Fitting a Helical Minibinder to a DUF1232 Protein

A phenylalanine in a loop near the start of the target chain offers its aromatic ring to the second helix of a 65-residue minibinder. The target is a bacterial DUF1232 domain-containing protein. All structures and binding outcomes here are computational estimates, and none has been measured.

Target sequence: MTMKVTFNLSDGDLKYFRKIMREVRERHKSSSEDAIVGAARELIASVAATSVPDFITERIQKLSQLIDMLEDHEWALAGRDRERVVRGMAYFAEPDDMIPDKVPVLGFLDDAIMVELVVTELKHELEAYEDFCTYRENQEKRFGREADEATREEWLSARRRSLHQRMRRRRSRRSSRASSAPHKSPISLW

Starting binder: SEAEEEERRFLKRFERKKGKIEDRMLALERAGENTPASQAEFNELISQGIALMREYREFYRRMRQ

Predicted complex (target, then binder):
């Protein structure tokens, strides 16, 4: 990586992209998990096959973390927690050949922006999963990667439950931020 | 038709603007400088890309009517 990019959307642009996100998600509210995950995989593959700026590639690759989280049976994401992640990704079920909502500028700039919106929305889910993956890796270093499933479950179950509870607690926590300073900060996605 | 001609002119101008933005972004990335000036230019190019995306969507929104 030769250049680091810090990128801030204006308040107007951020509101514009959030509006588009809501509209596309509504059109795909009945799309299956398989359709949404499949479309996200296709987007990742398309970006990998195209010469685009690194800051786009880096953002699009964050979809892989969301897919990993959904497919990791040891994390066992289920129920409403799973549905929230899948619905958050529903934007990516929109076909690329739809003219009004997917515009090919800078390769995949609009998709990179939308991935950042989703990742920000799901930050507590991703933080919990990242911590789980780190914990699991440390246990594997200590006890060996090739242990059978029952032994691995013994290592992981308490931590998984704790991290699922943390994820839910942080997600539902009311941020009644009564700012003691003038509110001037747009939410930056970058 | 007139609509087809207007679309052809729009797309020609759109692709020219897109190409200039993309070429400059790739050049900045290839140069690899991580200075406040190069960061500012890169962010300006991103803003221009967003503006171009809006122009594209607005044109086709009107054409769909």

Each step makes one replacement in the template, the best binder so far.

If alanine were put in place of Lys18 in the binder's first helix, would you expect stronger or weaker binding? Stronger, by prediction. The lysine only grazes target Pro104, Val105 and Leu106, whereas alanine rests against target Val103. Binder Phe14 also reaches target Pro100, and binder Glu22 gains a hydrogen bond to the backbone of target Val105. A small side chain may let the helix settle more snugly. Ala18 joins the template.

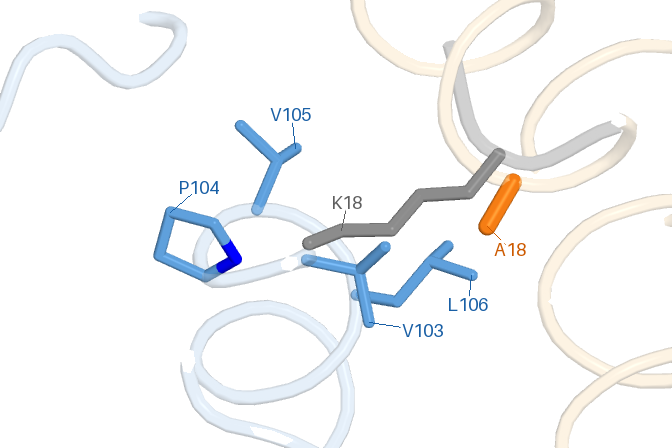
Alanine (orange) in place of binder Lys18 (gray), with target Val103, Pro104, Val105 and Leu106 in blue. Throughout, dashed lines are the polar contacts of just the one model drawn; the text goes by what most predictions agree on, which may be fewer bonds.

Suppose the first helix carries lysine in place of Glu15: what happens to binding? Little change is predicted. Glutamate brushes target Pro100, Lys102 and Val103, and lysine finds no lasting partner, so there seems little to lose. The template keeps Glu15.

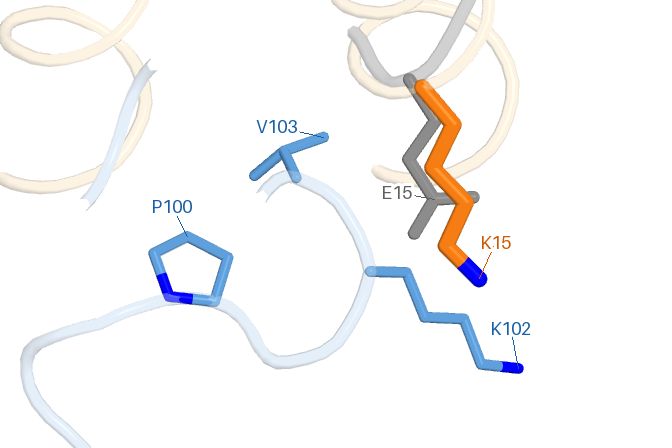
Lysine in place of binder Glu15, with target Pro100, Lys102 and Val103.

Does leucine in place of Ala18 tend to improve or spoil binding? It is predicted to spoil it badly. Leucine trades alanine's contact with target Val103 for target Pro104 and Leu106, and binder Ile21 and Met25 gain contacts too. Since alanine outranks both lysine and leucine, bulk here probably disturbs the seating of the helix. Ala18 stays.

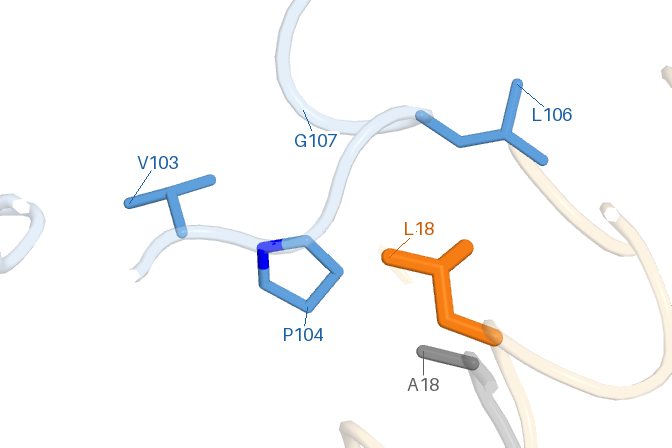
Leucine in place of binder Ala18, with target Val103, Pro104, Leu106 and Gly107.

Weaker or stronger: the binder with tryptophan in place of Glu15? Neither, as modelled. The large ring lies against target Lys102, which glutamate only skims, but brings no evident benefit. The template is unchanged.

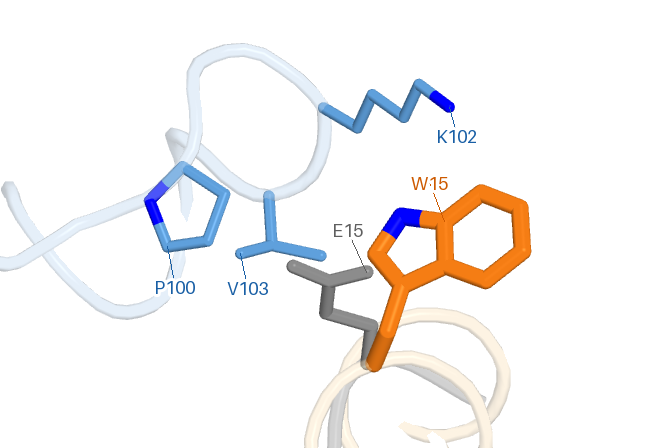
Tryptophan in place of binder Glu15, with target Pro100, Lys102 and Val103.

With asparagine in place of Glu29, late in the first helix, would you call the binder stronger or weaker? Stronger, in the computed ranking. Glutamate meets target Pro53 and Asp54 and hydrogen bonds to the latter's backbone, bringing negative charges together. Asparagine keeps the proline contact and the hydrogen bond with a shorter, neutral side chain. That shorter reach may fit better, though this step cannot separate length from charge. Asn29 enters the template.

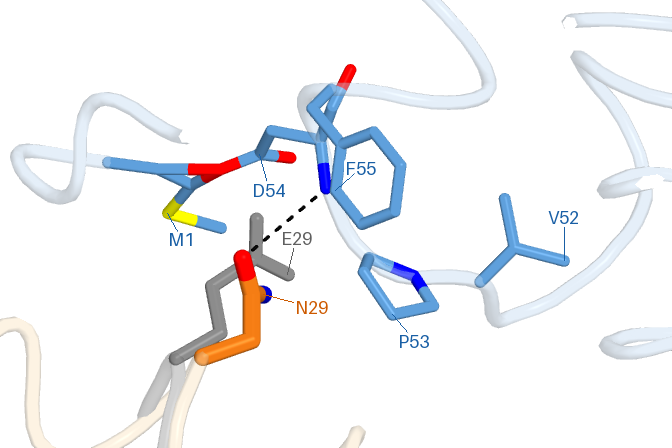
Asparagine in place of binder Glu29, with target Pro53, Asp54 and Phe55.

Suppose phenylalanine goes in place of Leu26 in the first helix: how does binding respond? It is expected to weaken. Leucine sits against target Val52 and Pro53, and the ring extends to target Ser51 and Val105 as well. However, binder Asn29 loses its backbone hydrogen bond and binder Phe42 leaves target Pro53, suggesting that the ring displaces its neighbours. Leu26 stays.

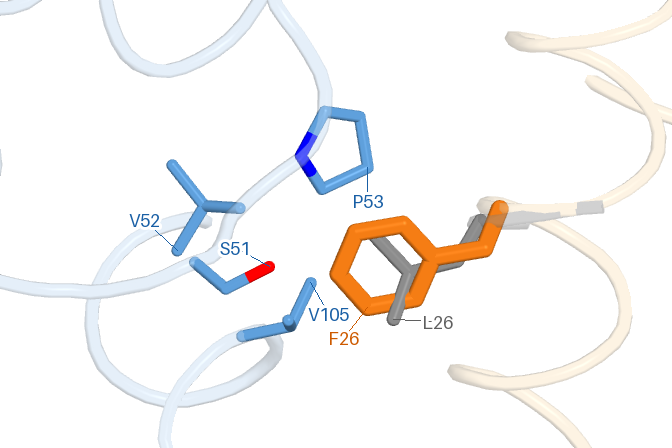
Phenylalanine in place of binder Leu26, with target Ser51, Val52, Pro53 and Val105.

Can you tell whether aspartate in place of Asn43, in the second helix, helps or harms binding? The prediction suggests neither. Asparagine hydrogen bonds to the backbone of target Thr6 and touches target Phe7, while aspartate bonds to target Asn8. Binder Gln39 shifts its backbone bond from target Lys4 to Thr6, which may compensate. The template retains Asn43.

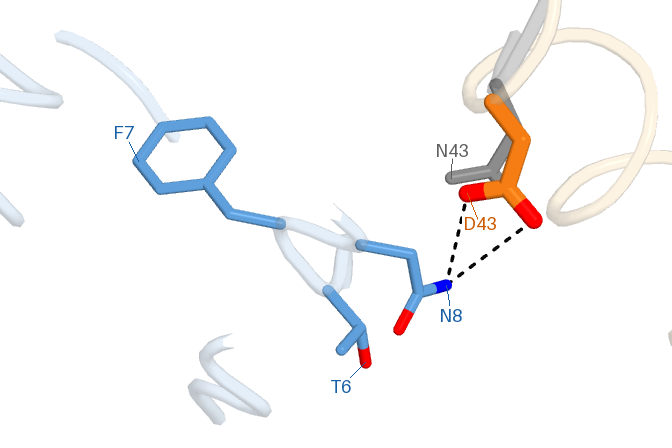
Aspartate in place of binder Asn43, with target Thr6, Phe7 and Asn8.

Weaker or stronger: tryptophan in place of Met25 in the first helix? Weaker, by prediction. Methionine lightly touches target Pro53, Val105 and Leu109. Tryptophan presses against all of these, plus target Phe55 and Leu106. The added contacts do not explain the decline, although crowding is possible. Met25 remains.

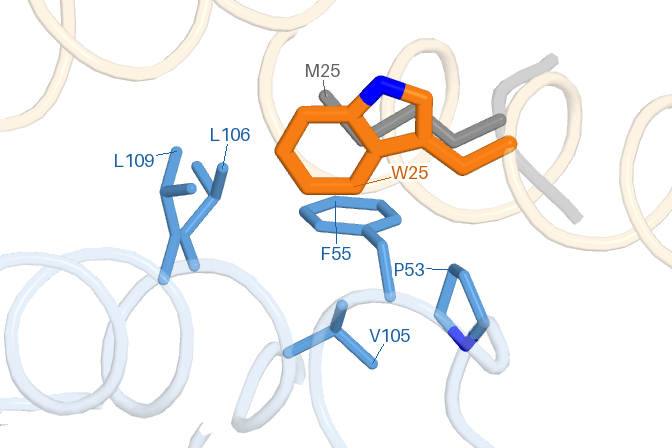
Tryptophan in place of binder Met25, with target Pro53, Phe55, Val105, Leu106 and Leu109.

Suppose the binder's loop has arginine in place of Glu33: what follows? Computed binding hardly moves. Either side chain merely grazes target Met3, so the reversed charge seems to have little to act on. The template stands.

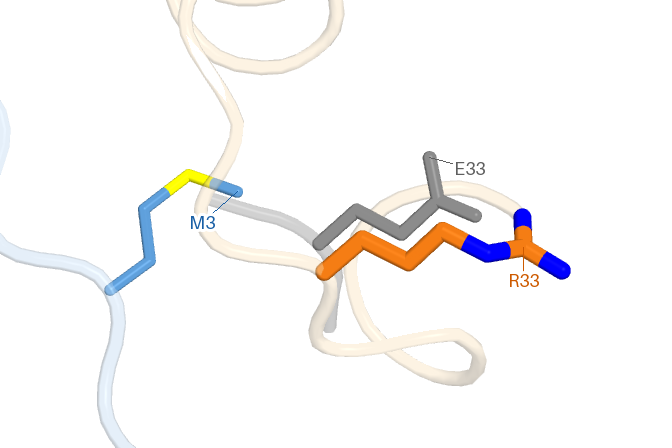
Arginine in place of binder Glu33, with target Met3.

Would you say aspartate in place of Glu15 improves or spoils binding? As modelled, it does neither. A faint contact with target Lys102 becomes a salt bridge, and binder Asn34 meets target Met3. Charge pairs at an interface's edge compete with water, which may limit the return. Glu15 is kept.

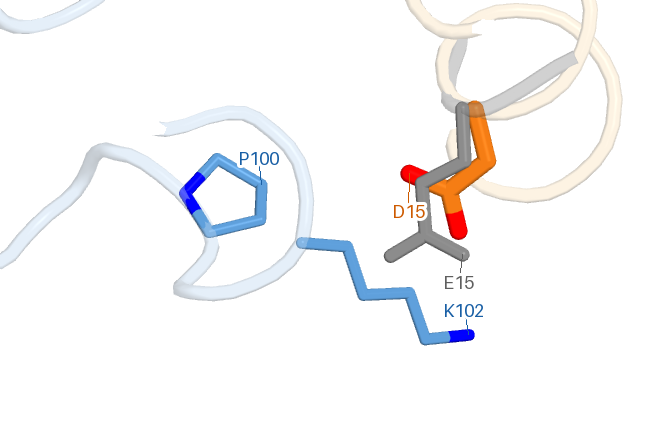
Aspartate in place of binder Glu15, with target Pro100 and Lys102.

If isoleucine stood in place of Asn29, would the binder be stronger or weaker? Weaker is the prediction. Isoleucine keeps target Pro53 and adds target Phe55, but its hydrocarbon side chain cannot hydrogen bond to the backbone of target Asp54. Binder Leu26 and Phe42 also lose contacts nearby. The hydrogen bond probably helps position this region, and Asn29 stays.

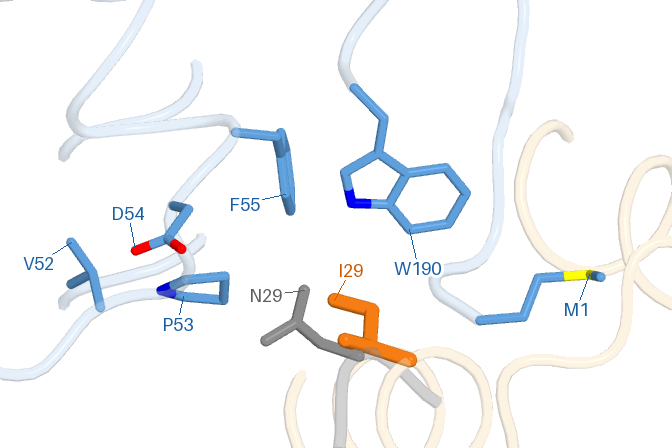
Isoleucine in place of binder Asn29, with target Pro53, Asp54 and Phe55.

Suppose aspartate is introduced in place of Asn29: what happens to binding? Little change is expected. Aspartate preserves both the contact with target Pro53 and the bond to the backbone of target Asp54, despite sitting near that residue's like charge. This suggests that a short, hydrogen-bonding side chain matters more here than neutrality. The template keeps asparagine.

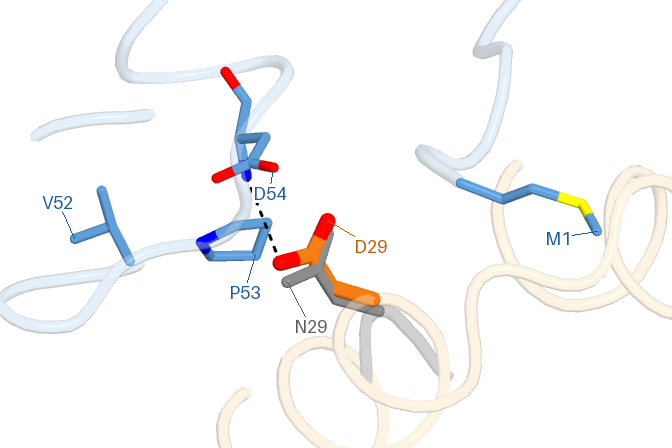
Aspartate in place of binder Asn29, with target Val52, Pro53 and Asp54.

Does leucine in place of Tyr56, in the second helix, tend to help or hurt binding? It is predicted to help. Tyrosine lies against target Met98 and Pro100 and hydrogen bonds to the methionine's backbone. Leucine gives up that bond and nestles against target Met98 and Ile99, while binder Glu15, Glu22 and Asn34 gain contacts. A compact aliphatic side chain may suit this greasy loop better. Leu56 joins the template.

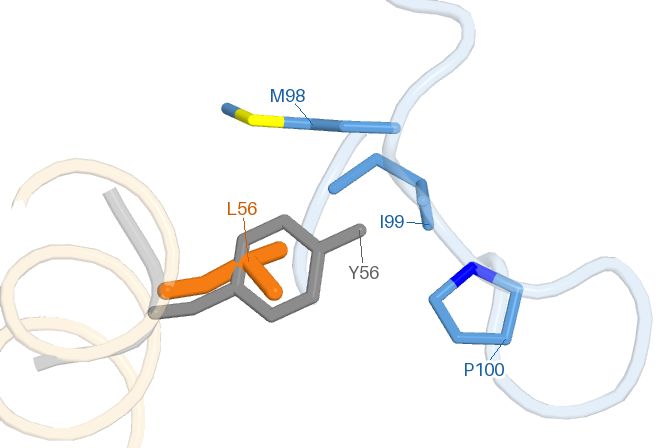
Leucine in place of binder Tyr56, with target Met98, Ile99 and Pro100.

Weaker or stronger: the binder with tyrosine in place of Glu15? Neither, by computation. Glutamate now rests on target Pro100, and tyrosine adds target Lys102 and Val103. Other contacts shift, with binder Leu56 losing target Ile99, so gains and losses may cancel. Glu15 remains.

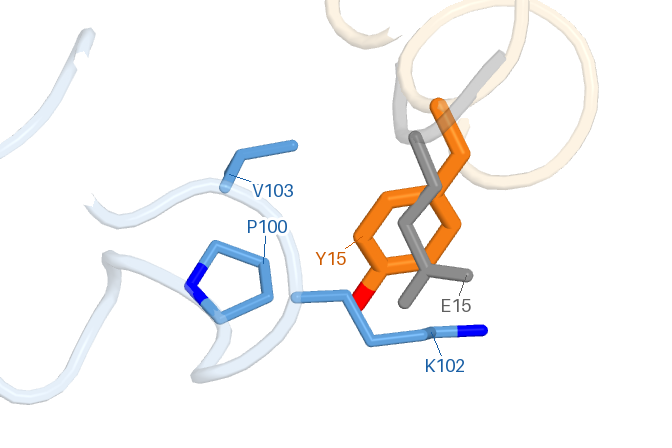
Tyrosine in place of binder Glu15, with target Pro100, Lys102 and Val103.

If the first helix had methionine in place of Leu11, would binding be stronger or weaker? It is predicted to be comparable. Methionine settles on target Pro100, which leucine scarcely reaches, but binder Leu56 parts from target Ile99, perhaps offsetting the gain. The template retains Leu11.

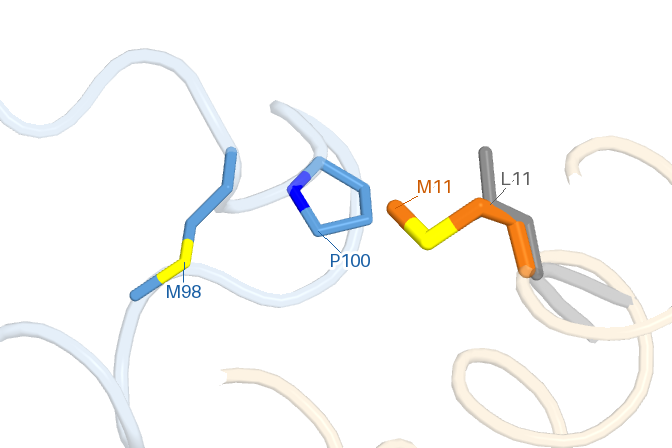
Methionine in place of binder Leu11, with target Met98 and Pro100.

Suppose the second helix takes glutamine in place of Ser47: how does binding fare? About the same, as modelled. The longer side chain turns a glancing touch on target Phe7 into fuller contact. Neighbouring binder residues already cover that ring, so more may add little. Ser47 stays.

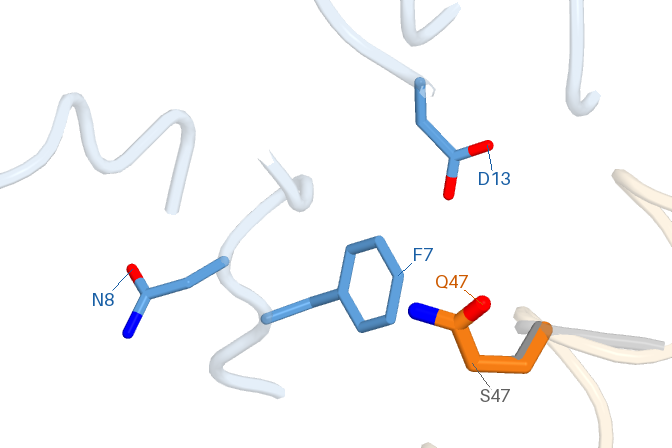
Glutamine in place of binder Ser47, with target Phe7, Asn8 and Asp13.

Can you say whether serine in place of Gly32, in the binder's loop, improves or spoils binding? Neither effect is predicted. Glycine skims target Met1, Thr2 and Met3, and serine hydrogen bonds to the backbone of target Met1. Chain ends are often mobile, which may make this bond worth little. The template keeps Gly32.

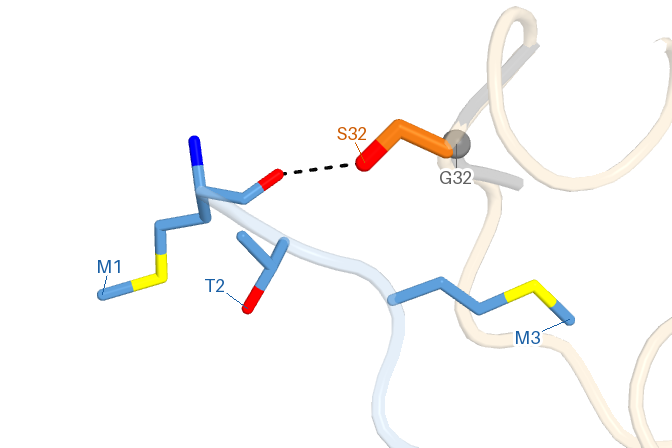
Serine in place of binder Gly32, with target Met1, Thr2 and Met3.

The best variant of the series carries alanine in place of Lys18, asparagine in place of Glu29 and leucine in place of Tyr56. Its predicted binding is far better than the starting binder's, and its interface is modelled with confidence.

Final binder: SEAEEEERRFLKRFERKAGKIEDRMLALNRAGENTPASQAEFNELISQGIALMRELREFYRRMRQ

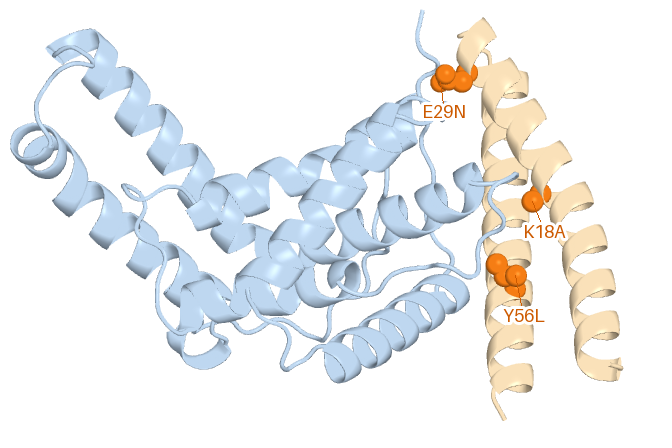
The final complex, with the target pale blue, the binder pale orange and the side chains that differ from the start as orange spheres.

Against this target, the predictions favor a hydrophobic face supported by hydrogen bonds to the target's backbone. Binder Phe42, Ile46 and Ile50 cover the aromatic patch of target Phe7, Phe17 and Phe55, while binder Glu22 bonds to the backbone of target Val105 and Leu106, although no step varies these positions. Among those varied, the favored choices are a very small residue at binder position 18 against target Val103, leucine at 26 against target Val52 and Pro53, a short hydrogen-bonding residue at 29 for the backbone of target Asp54, and leucine at 56 against target Met98 and Ile99.

The predictions argue against bulk at binder position 18 above all, and also against large rings at 25 and 26 and a nonpolar residue at 29. The replacements tried at binder positions 11, 15, 32, 33, 43 and 47 make little difference. Expected binding appears to depend more on side chains that fit than on extra contacts.